Our site is marked by an arginine on one of the target's helices, with leucines beside it and a tyrosine nearby. The target is a MobA-like NTP transferase domain-containing protein from Halobacteria. Every structure and outcome here is a computer prediction, untested by experiment.

Target sequence: MCGGRGTRLDTEKEKPLYPVAGRPMVDFVLDALDASRVDSVTAAVTPATPDTAAHLDAHPADVDLLETPGAGYVADLGVALDAVDSPVLTVAADLPLLDAIAVDRVLALSVTDSVQVCVPAALKRRLGASADTTYERDGRELAPTGVNVVADADTETMHLSYDARYAVNVNRRTDAALAEALL

Starting minibinder, 71 residues: NNNSISEKTLMEMIKILMQIAKDLKQAKESGKSAANLKRIKELKVELAEMKAQVELNLPEFLEAQKRAAQQ

Predicted complex (target, then binder):
């Protein structure tokens, strides 16, 4: 999902193109997916991210582009999910520490249920990562990672992980610096 | 192409594990208030979970380094 402007990053760049270690952050996610067991990669782009679309079109990895209306995350996700076969792995573009092993571990969790990957907010805080969106479940403060499996089943499970590779979403300049330090 | 967790990420996770262990030791030495007993329980959970994550990733990292050295 490649639909963000970098407002909290204080940049005029589209969020997926914000540099981490001198590379657009989306390229780390593409490398992870390309080296993983996924069959194909589709990048959802919006009218707000034309430079991201051009970058992905020129990228050597085999990425299919899908234009989504830019009508908000839920609406754009719905368009993307209708265009691909389930089950589908959805991944935020702001996870530069994600790698193929972390992707394959998510793929191994279930073939029948939808899965939401979460991390403890405490882990993000010990890393020094931002935790702008959190929620409480079973007495724990959790943060969504932007890594999910969407399946046809009516059931959804939560997978709680202490793996730092899911825990650094780049929303602020300090997150980008943290990701650079841990690459 | 790298088929294991990065060294820097793994070392940071080990550092966090050590910080949790230190915090737990200090909490156990700080008395038995209700707030402190809750803190101890939370730190025990964090310790067990982070230890498990390090133990999952460390063997794969060491094997990947061994293969790289043999090339």
């Amino acid at each position: 999902m490649c639909g963000g402007r970098g407002t909290r990053l204080d940049t005029e760049k589209e969020k997926p193109l914000y540099p981490v270690a001198g590379r657009p952050m989306v390229d780390f996610v593409l490398d992870a997916l390309d080296a993983s067991r996924v069959d194909s990669v589709t990048a959802a782009v919006t009218p707000a991210t034309p430079d991201t679309a051009a970058h992905l079109d020129a990228h050597p990895a085999d990425v299919d582009l899908l234009e989504t209306p830019g009508a908000g995350y839920v609406a754009d996700l719905g368009v993307a999910l209708d265009a691909v076969d389930s089950p589908v792995l959805t991944v935020a573009a702001d996870l530069p520490l994600l790698d193929a092993i972390a992707v394959d571990r998510v793929l191994a969790l279930s073939v029948t249920d939808s899965v939401q990957v979460c991390v403890p907010a405490a882990l993000k805080r010990r890393l020094g990562a931002s935790a702008d969106t959190t929620y409480e479940r079973d007495g724990r403060e959790l943060a969504p990672t932007g890594v999910n499996v969407v399946a046809d089943a009516d059931t959804e499970t939560m997978h709680l992980s202490y793996d730092a590779r899911y825990a650094v979403n780049v929303n602020r300049r300090t997150d980008a610096a943290l990701a650079e330090a841990l690459l | 192409n790298n088929n294991s967790i990065s060294e820097k990420t793994l070392m940071e996770m080990i550092k966090i594990l050590m910080q949790i262990a230190k915090d737990l030791k200090q909490a156990k030495e700080s008395g038995k208030s209700a707030a402190n007993l809750k803190r101890i329980k939370e730190l025990k959970v964090e310790l067990a979970e982070m230890k498990a994550q390090v133990e999952l990733n460390l063997p794969e990292f060491l094997e990947a380094q061994k293969r790289a050295a043999q090339q």

That arginine is the target's R126, and the binder brings two helices to it. Every swap is in the binder, and each candidate is compared with the running best, initially the starting design.

## Candidate 1

We begin with T9I, I20V and D23P. In helix 1, T9 hydrogen-bonds to the backbone of target L182, I20 rests against R126, and D23 forms a salt bridge with that arginine. Predicted affinity falls sharply. I9 touches target L97, R165 and L182 without the hydrogen bonds, V20 still meets R126, and P23 loses the bridge. Missing polar anchors and a proline in a helix could both contribute.

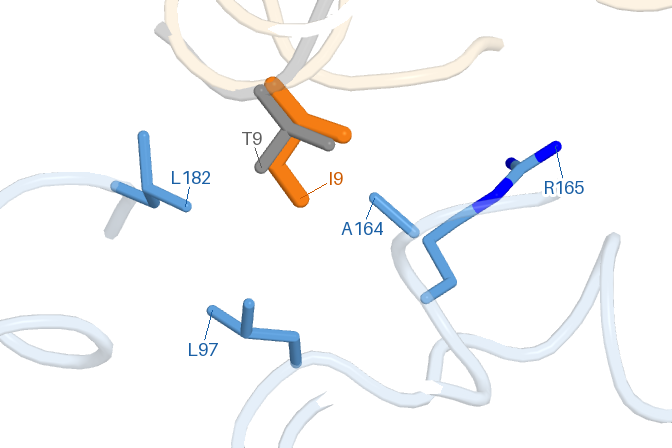
T9I near target L97, R165 and L182, with the old side chain gray, the new one orange and target residues blue. Throughout, dashed lines are the polar contacts of just the one model drawn; the description keeps to bonds found in a majority of the models.

## Candidate 2

Next come I5Y and I16D. I5, in the opening loop, lies against target R165, and I16 against R126 and L127. This is expected to be a much weaker binder, with no reliable placement on the target. Putting a charge beside leucine may be costly, as may tyrosine's bulk.

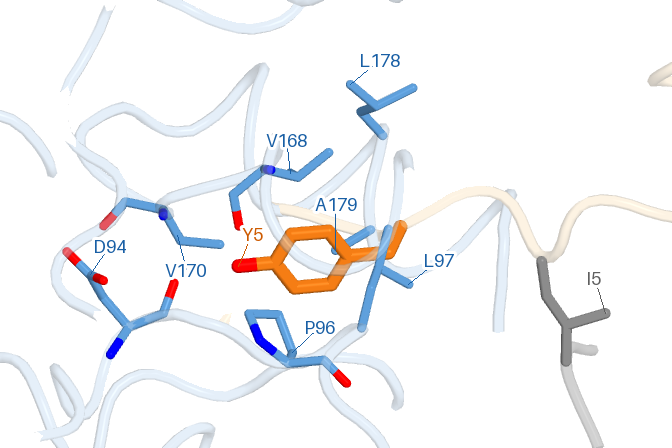
I5Y overlaid on the earlier pose, near target P96, L97 and V168.

## Candidate 3

K8V changes a helix 1 lysine touching target L182, and N57Q lengthens a helix 2 asparagine hydrogen-bonded to R105 and R165. Predicted affinity falls. V8 keeps its contact, but Q57 only grazes its partners, and binder Q53 loses its bond to target D163. Asparagine's shorter reach may fit this polar cluster better.

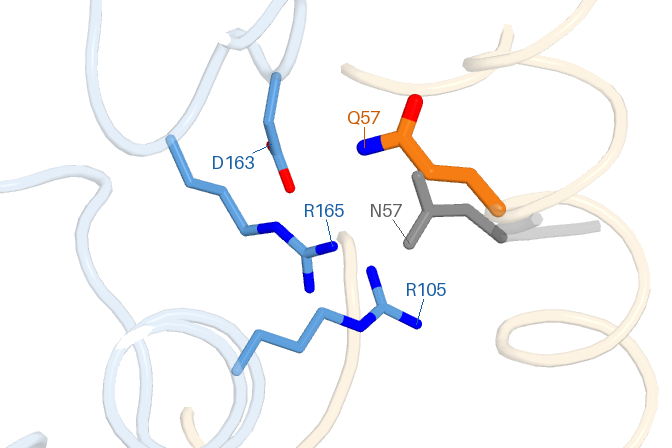
N57Q among target R105, D163 and R165.

## Candidate 4

Now consider M13R and V45I. M13 sits against target A164, while V45 just brushes R140. Predicted affinity drops steeply, and the binder has no dependable pose. Arginine may be a poor substitute where methionine covers a small nonpolar residue.

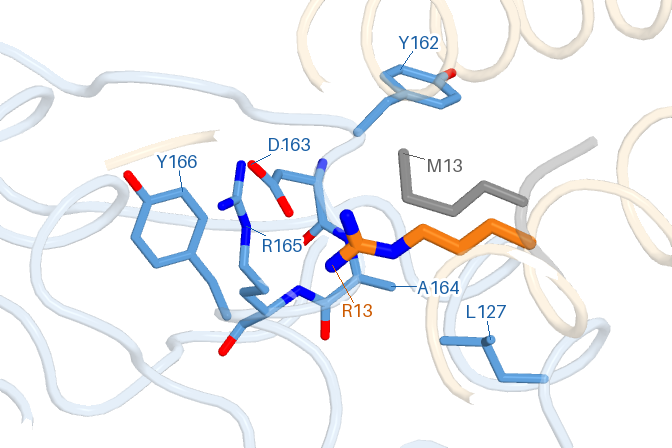
M13R overlaid on the earlier pose, near target D163, A164 and R165.

## Candidate 5

Here I16D comes with Q19Y. I16 contacts target R126 and L127, and Q19 only skims R126. We expect a far weaker binder, and its position is uncertain. Both candidates carrying D16 fare badly, suggesting a need for nonpolar contact there, though neither isolates the swap.

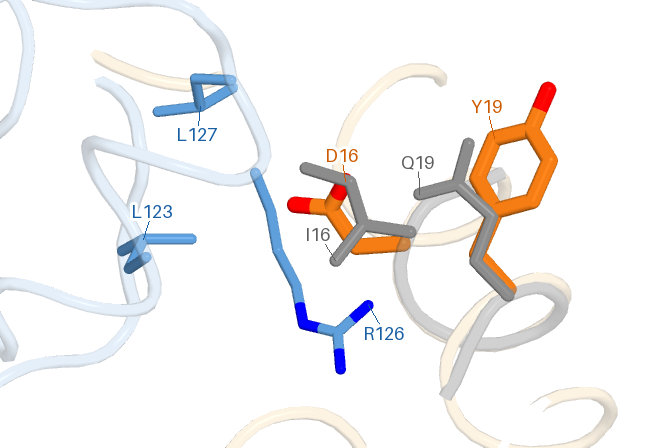
I16D and Q19Y overlaid on the earlier pose, beside target L123, R126 and L127.

## Candidate 6

K8Y and D23F put rings in place of the lysine against target L182 and the aspartate paired with R126. The result is a large fall in predicted affinity, without a trustworthy pose. Phenylalanine cannot form the salt bridge, which may be part of the cost.

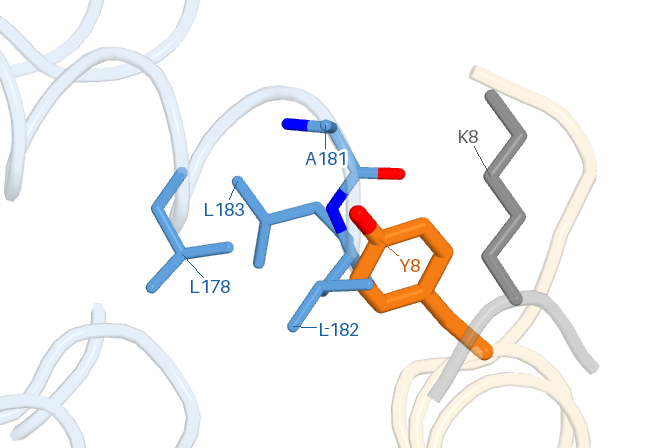
K8Y overlaid on the earlier pose, near target A181, L182 and L183.

## Candidate 7

With N3M and E49S, we change a loop residue grazing target I101 and a helix 2 residue resting on Y162. Predicted affinity falls a long way, and no clear binding arrangement emerges. Serine may be too short to cover the tyrosine.

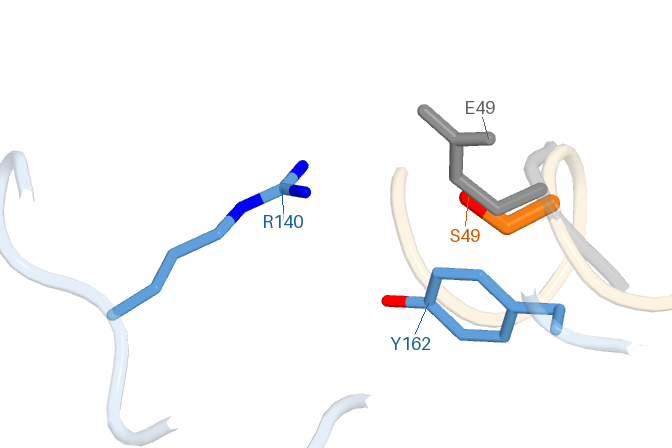
E49S overlaid on the earlier pose, beside target R140 and Y162.

## Candidate 8

K8S, I20Y and M50Q replace side chains lying against target L182, R126 and Y162, respectively. A much weaker binder is expected. With no reliable pose and changes across both helices, we cannot single out a cause.

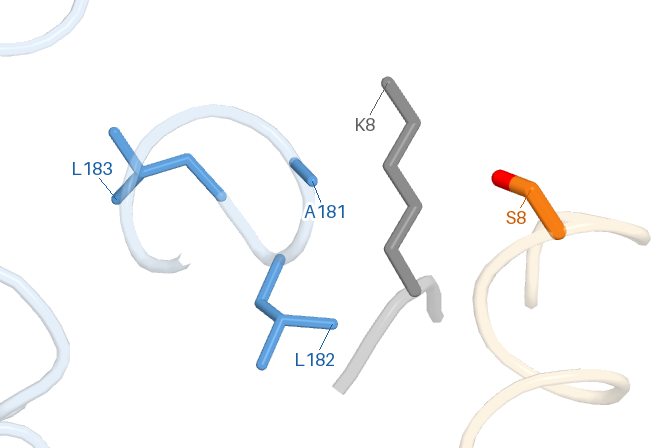
K8S overlaid on the earlier pose, near target A181, L182 and L183.

## Candidate 9

Take E12G, I16V and L56E. E12 touches target L182, I16 meets R126 and L127, and L56 leans on R105. Predicted affinity rises, and all three swaps enter the running best.

G12 makes little contact, V16 also reaches target L123, and E56 adds a salt bridge to R105. Binder E49 gains a hydrogen bond to Y162, while Q53 loses its bond to D163. The new charge pair is a plausible reason, but the swaps are not tested separately.

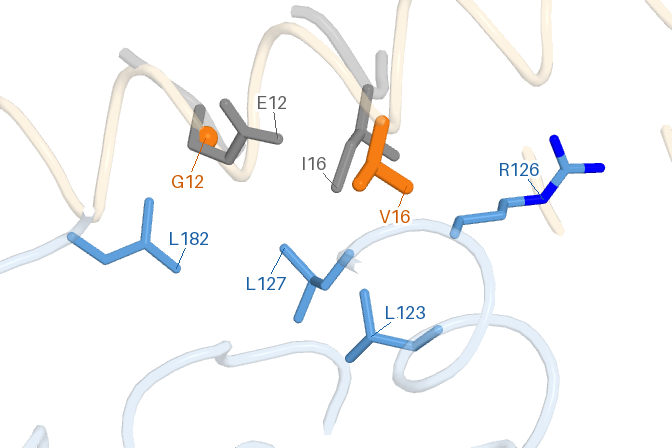
I16V and E12G beside target L123, R126, L127 and L182.

## Candidate 10

Next are I20D and Q53I. I20 rests on target R126, while Q53 hydrogen-bonds to S161 and lies against Y162 and D163. Predicted affinity falls heavily. D20 does form a salt bridge with R126, but I53 retains only D163, and binder E49 loses its bridge to R140. An added charge pair apparently cannot offset the disruption.

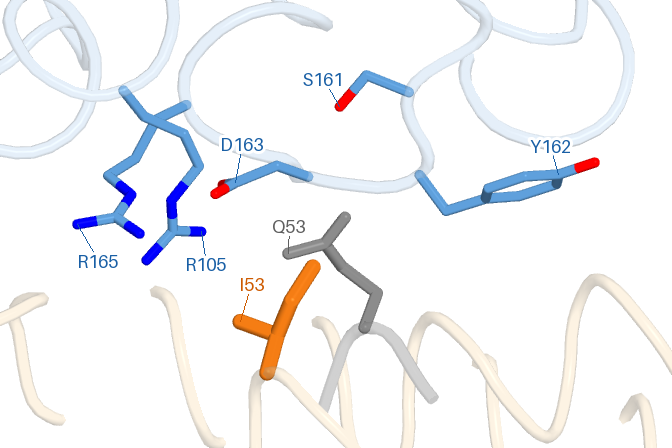
Q53I near target S161, Y162 and D163.

## Candidate 11

I5M alters the loop contact with target R165, and E46R reverses a helix 2 charge paired with R126. This candidate is expected to be far weaker and cannot be placed with confidence. Repulsion between the arginines is a likely contributor.

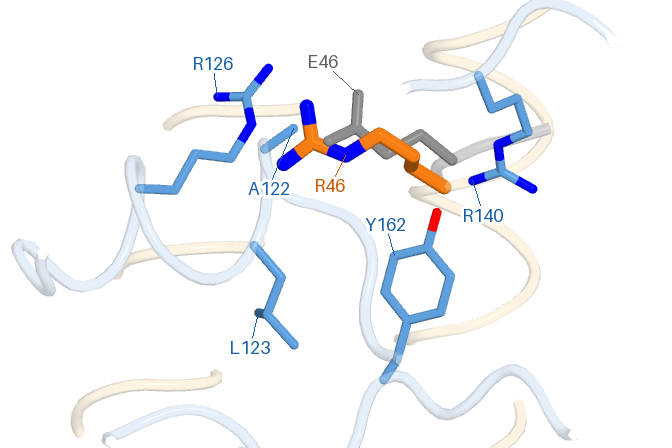
E46R overlaid on the earlier pose, near target L123, R126 and R140.

## Candidate 12

T9D and E46D replace the threonine bonded to target L182's backbone and the glutamate bridging to R126. Predicted affinity plunges, leaving the pose uncertain. Aspartate lacks threonine's hydroxyl donor at position 9, and may not reach far enough from 46.

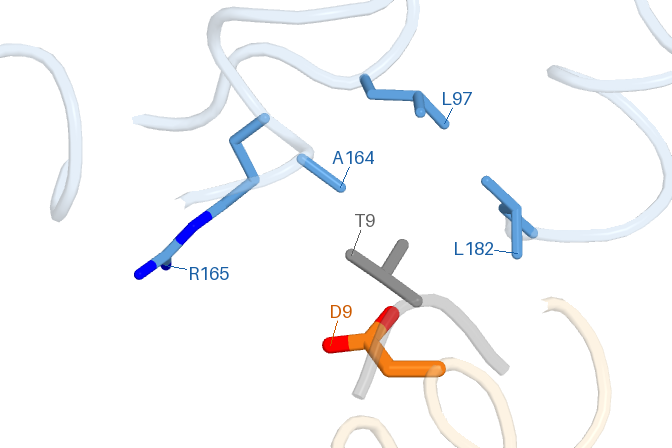
T9D near target L97, R165 and L182.

## Candidate 13

In Q19R and E60P, the original residues skim target R126 and lie against I101, respectively. We expect a weaker binder. R19 still only grazes R126, P60 makes no lasting contact, and binder N57 loses a hydrogen bond to D163. Proline may disturb helix 2, and R19 brings like charges close.

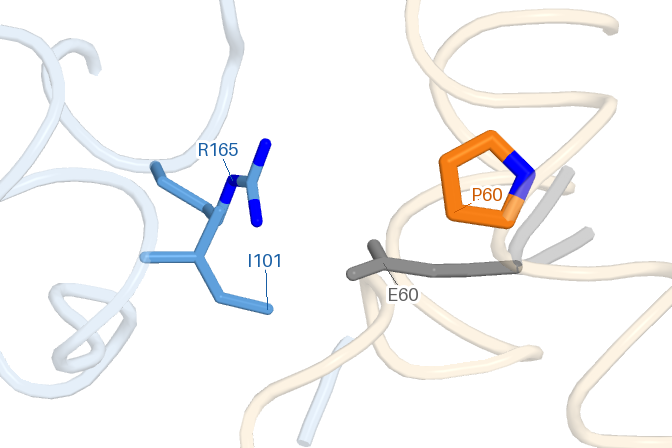
E60P beside target I101 and R165.

## Candidate 14

Now T9W and E56M change the hydrogen-bonding partner of target L182 and the salt-bridge partner of R105. Down goes predicted affinity, by a wide margin, with no convincing pose. Like isoleucine and aspartate, tryptophan probably cannot reproduce threonine's fit, and methionine gives up the charge pair.

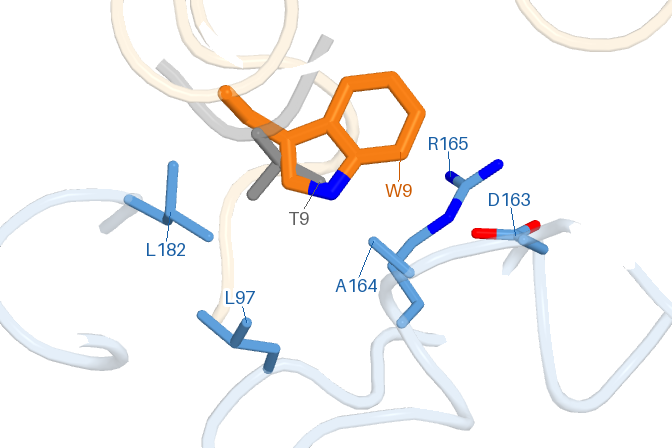
T9W near target L97, R165 and L182.

## Candidate 15

E46Q and E49I neutralize two glutamates. E46 pairs with target R126, while E49 pairs with R140 and both touches and hydrogen-bonds to Y162. The binder is expected to be much weaker, and its placement is unresolved. Losing acids opposite these arginines is the likely reason.

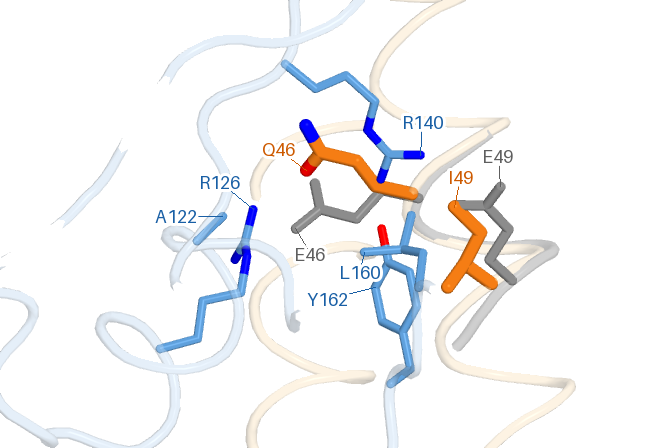
E49I and E46Q overlaid on the earlier pose, near target R126, R140 and Y162.

## Candidate 16

Consider K8V, E49Y and E56R. K8 touches target L182 and L183, E49 engages R140 and Y162, and E56 pairs with R105. There is a steep fall in predicted affinity and no credible pose. Removing those acids and facing R105 with a positive charge could explain it.

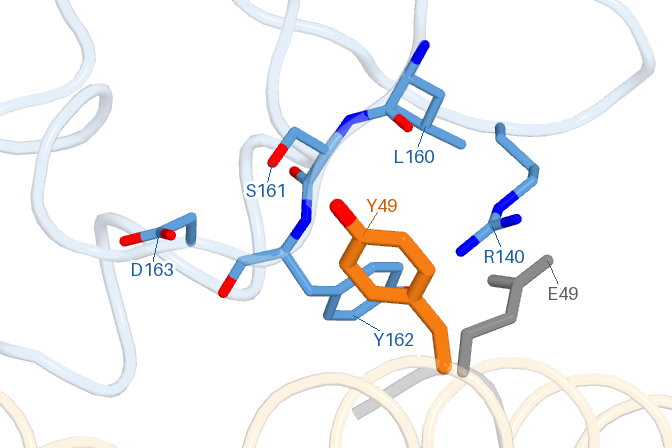
E49Y overlaid on the earlier pose, near target R140, S161 and Y162.

## Candidate 17

K8R changes the lysine against target L182 and L183, and Q19E the glutamine skimming R126. This is expected to be a stronger binder, so both swaps carry forward. R8 keeps only L182, E19 still just brushes R126, and binder V16 loses L123. The contacts do not explain the gain, though extra negative charge near R126 may help.

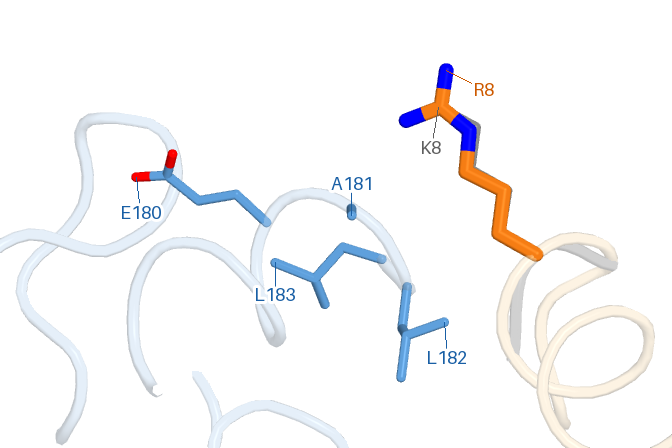
K8R beside target A181, L182 and L183.

## What the target wants

The overall best is candidate 17, carrying K8R, E12G, I16V, Q19E and L56E. Its modelled interface is confident, and its predicted affinity is far above the start's.

Final sequence: NNNSISERTLMGMIKVLMEIAKDLKQAKESGKSAANLKRIKELKVELAEMKAQVEENLPEFLEAQKRAAQQ

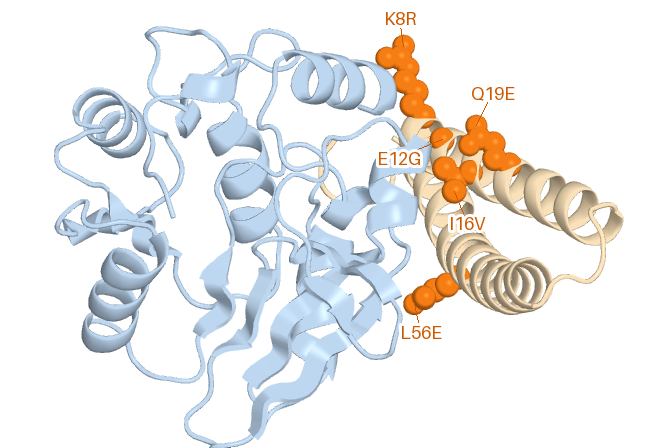
The final complex, target pale blue and binder pale orange, with side chains changed from the start as orange spheres.

Swaps always come in groups, so lessons about single positions remain inferences. The predictions favor acids facing the target's arginines: binder D23 and E46 at R126, E49 at R140, E56 at R105, and E60 at R105 and R165. They favor nonpolar side chains at binder positions 5, 13, 16, 20 and 50, covering target R165, A164, L127, R126 and Y162, respectively. They also favor a long basic residue at 8 against L182, and well-fitted hydrogen bonders: T9 to L182's backbone, Q53 to S161, and N57 to R105 and D163.

They disfavor replacing T9, removing or reversing those acids, charging positions 13, 16 or 20, and putting prolines or bulky rings into the binding helices.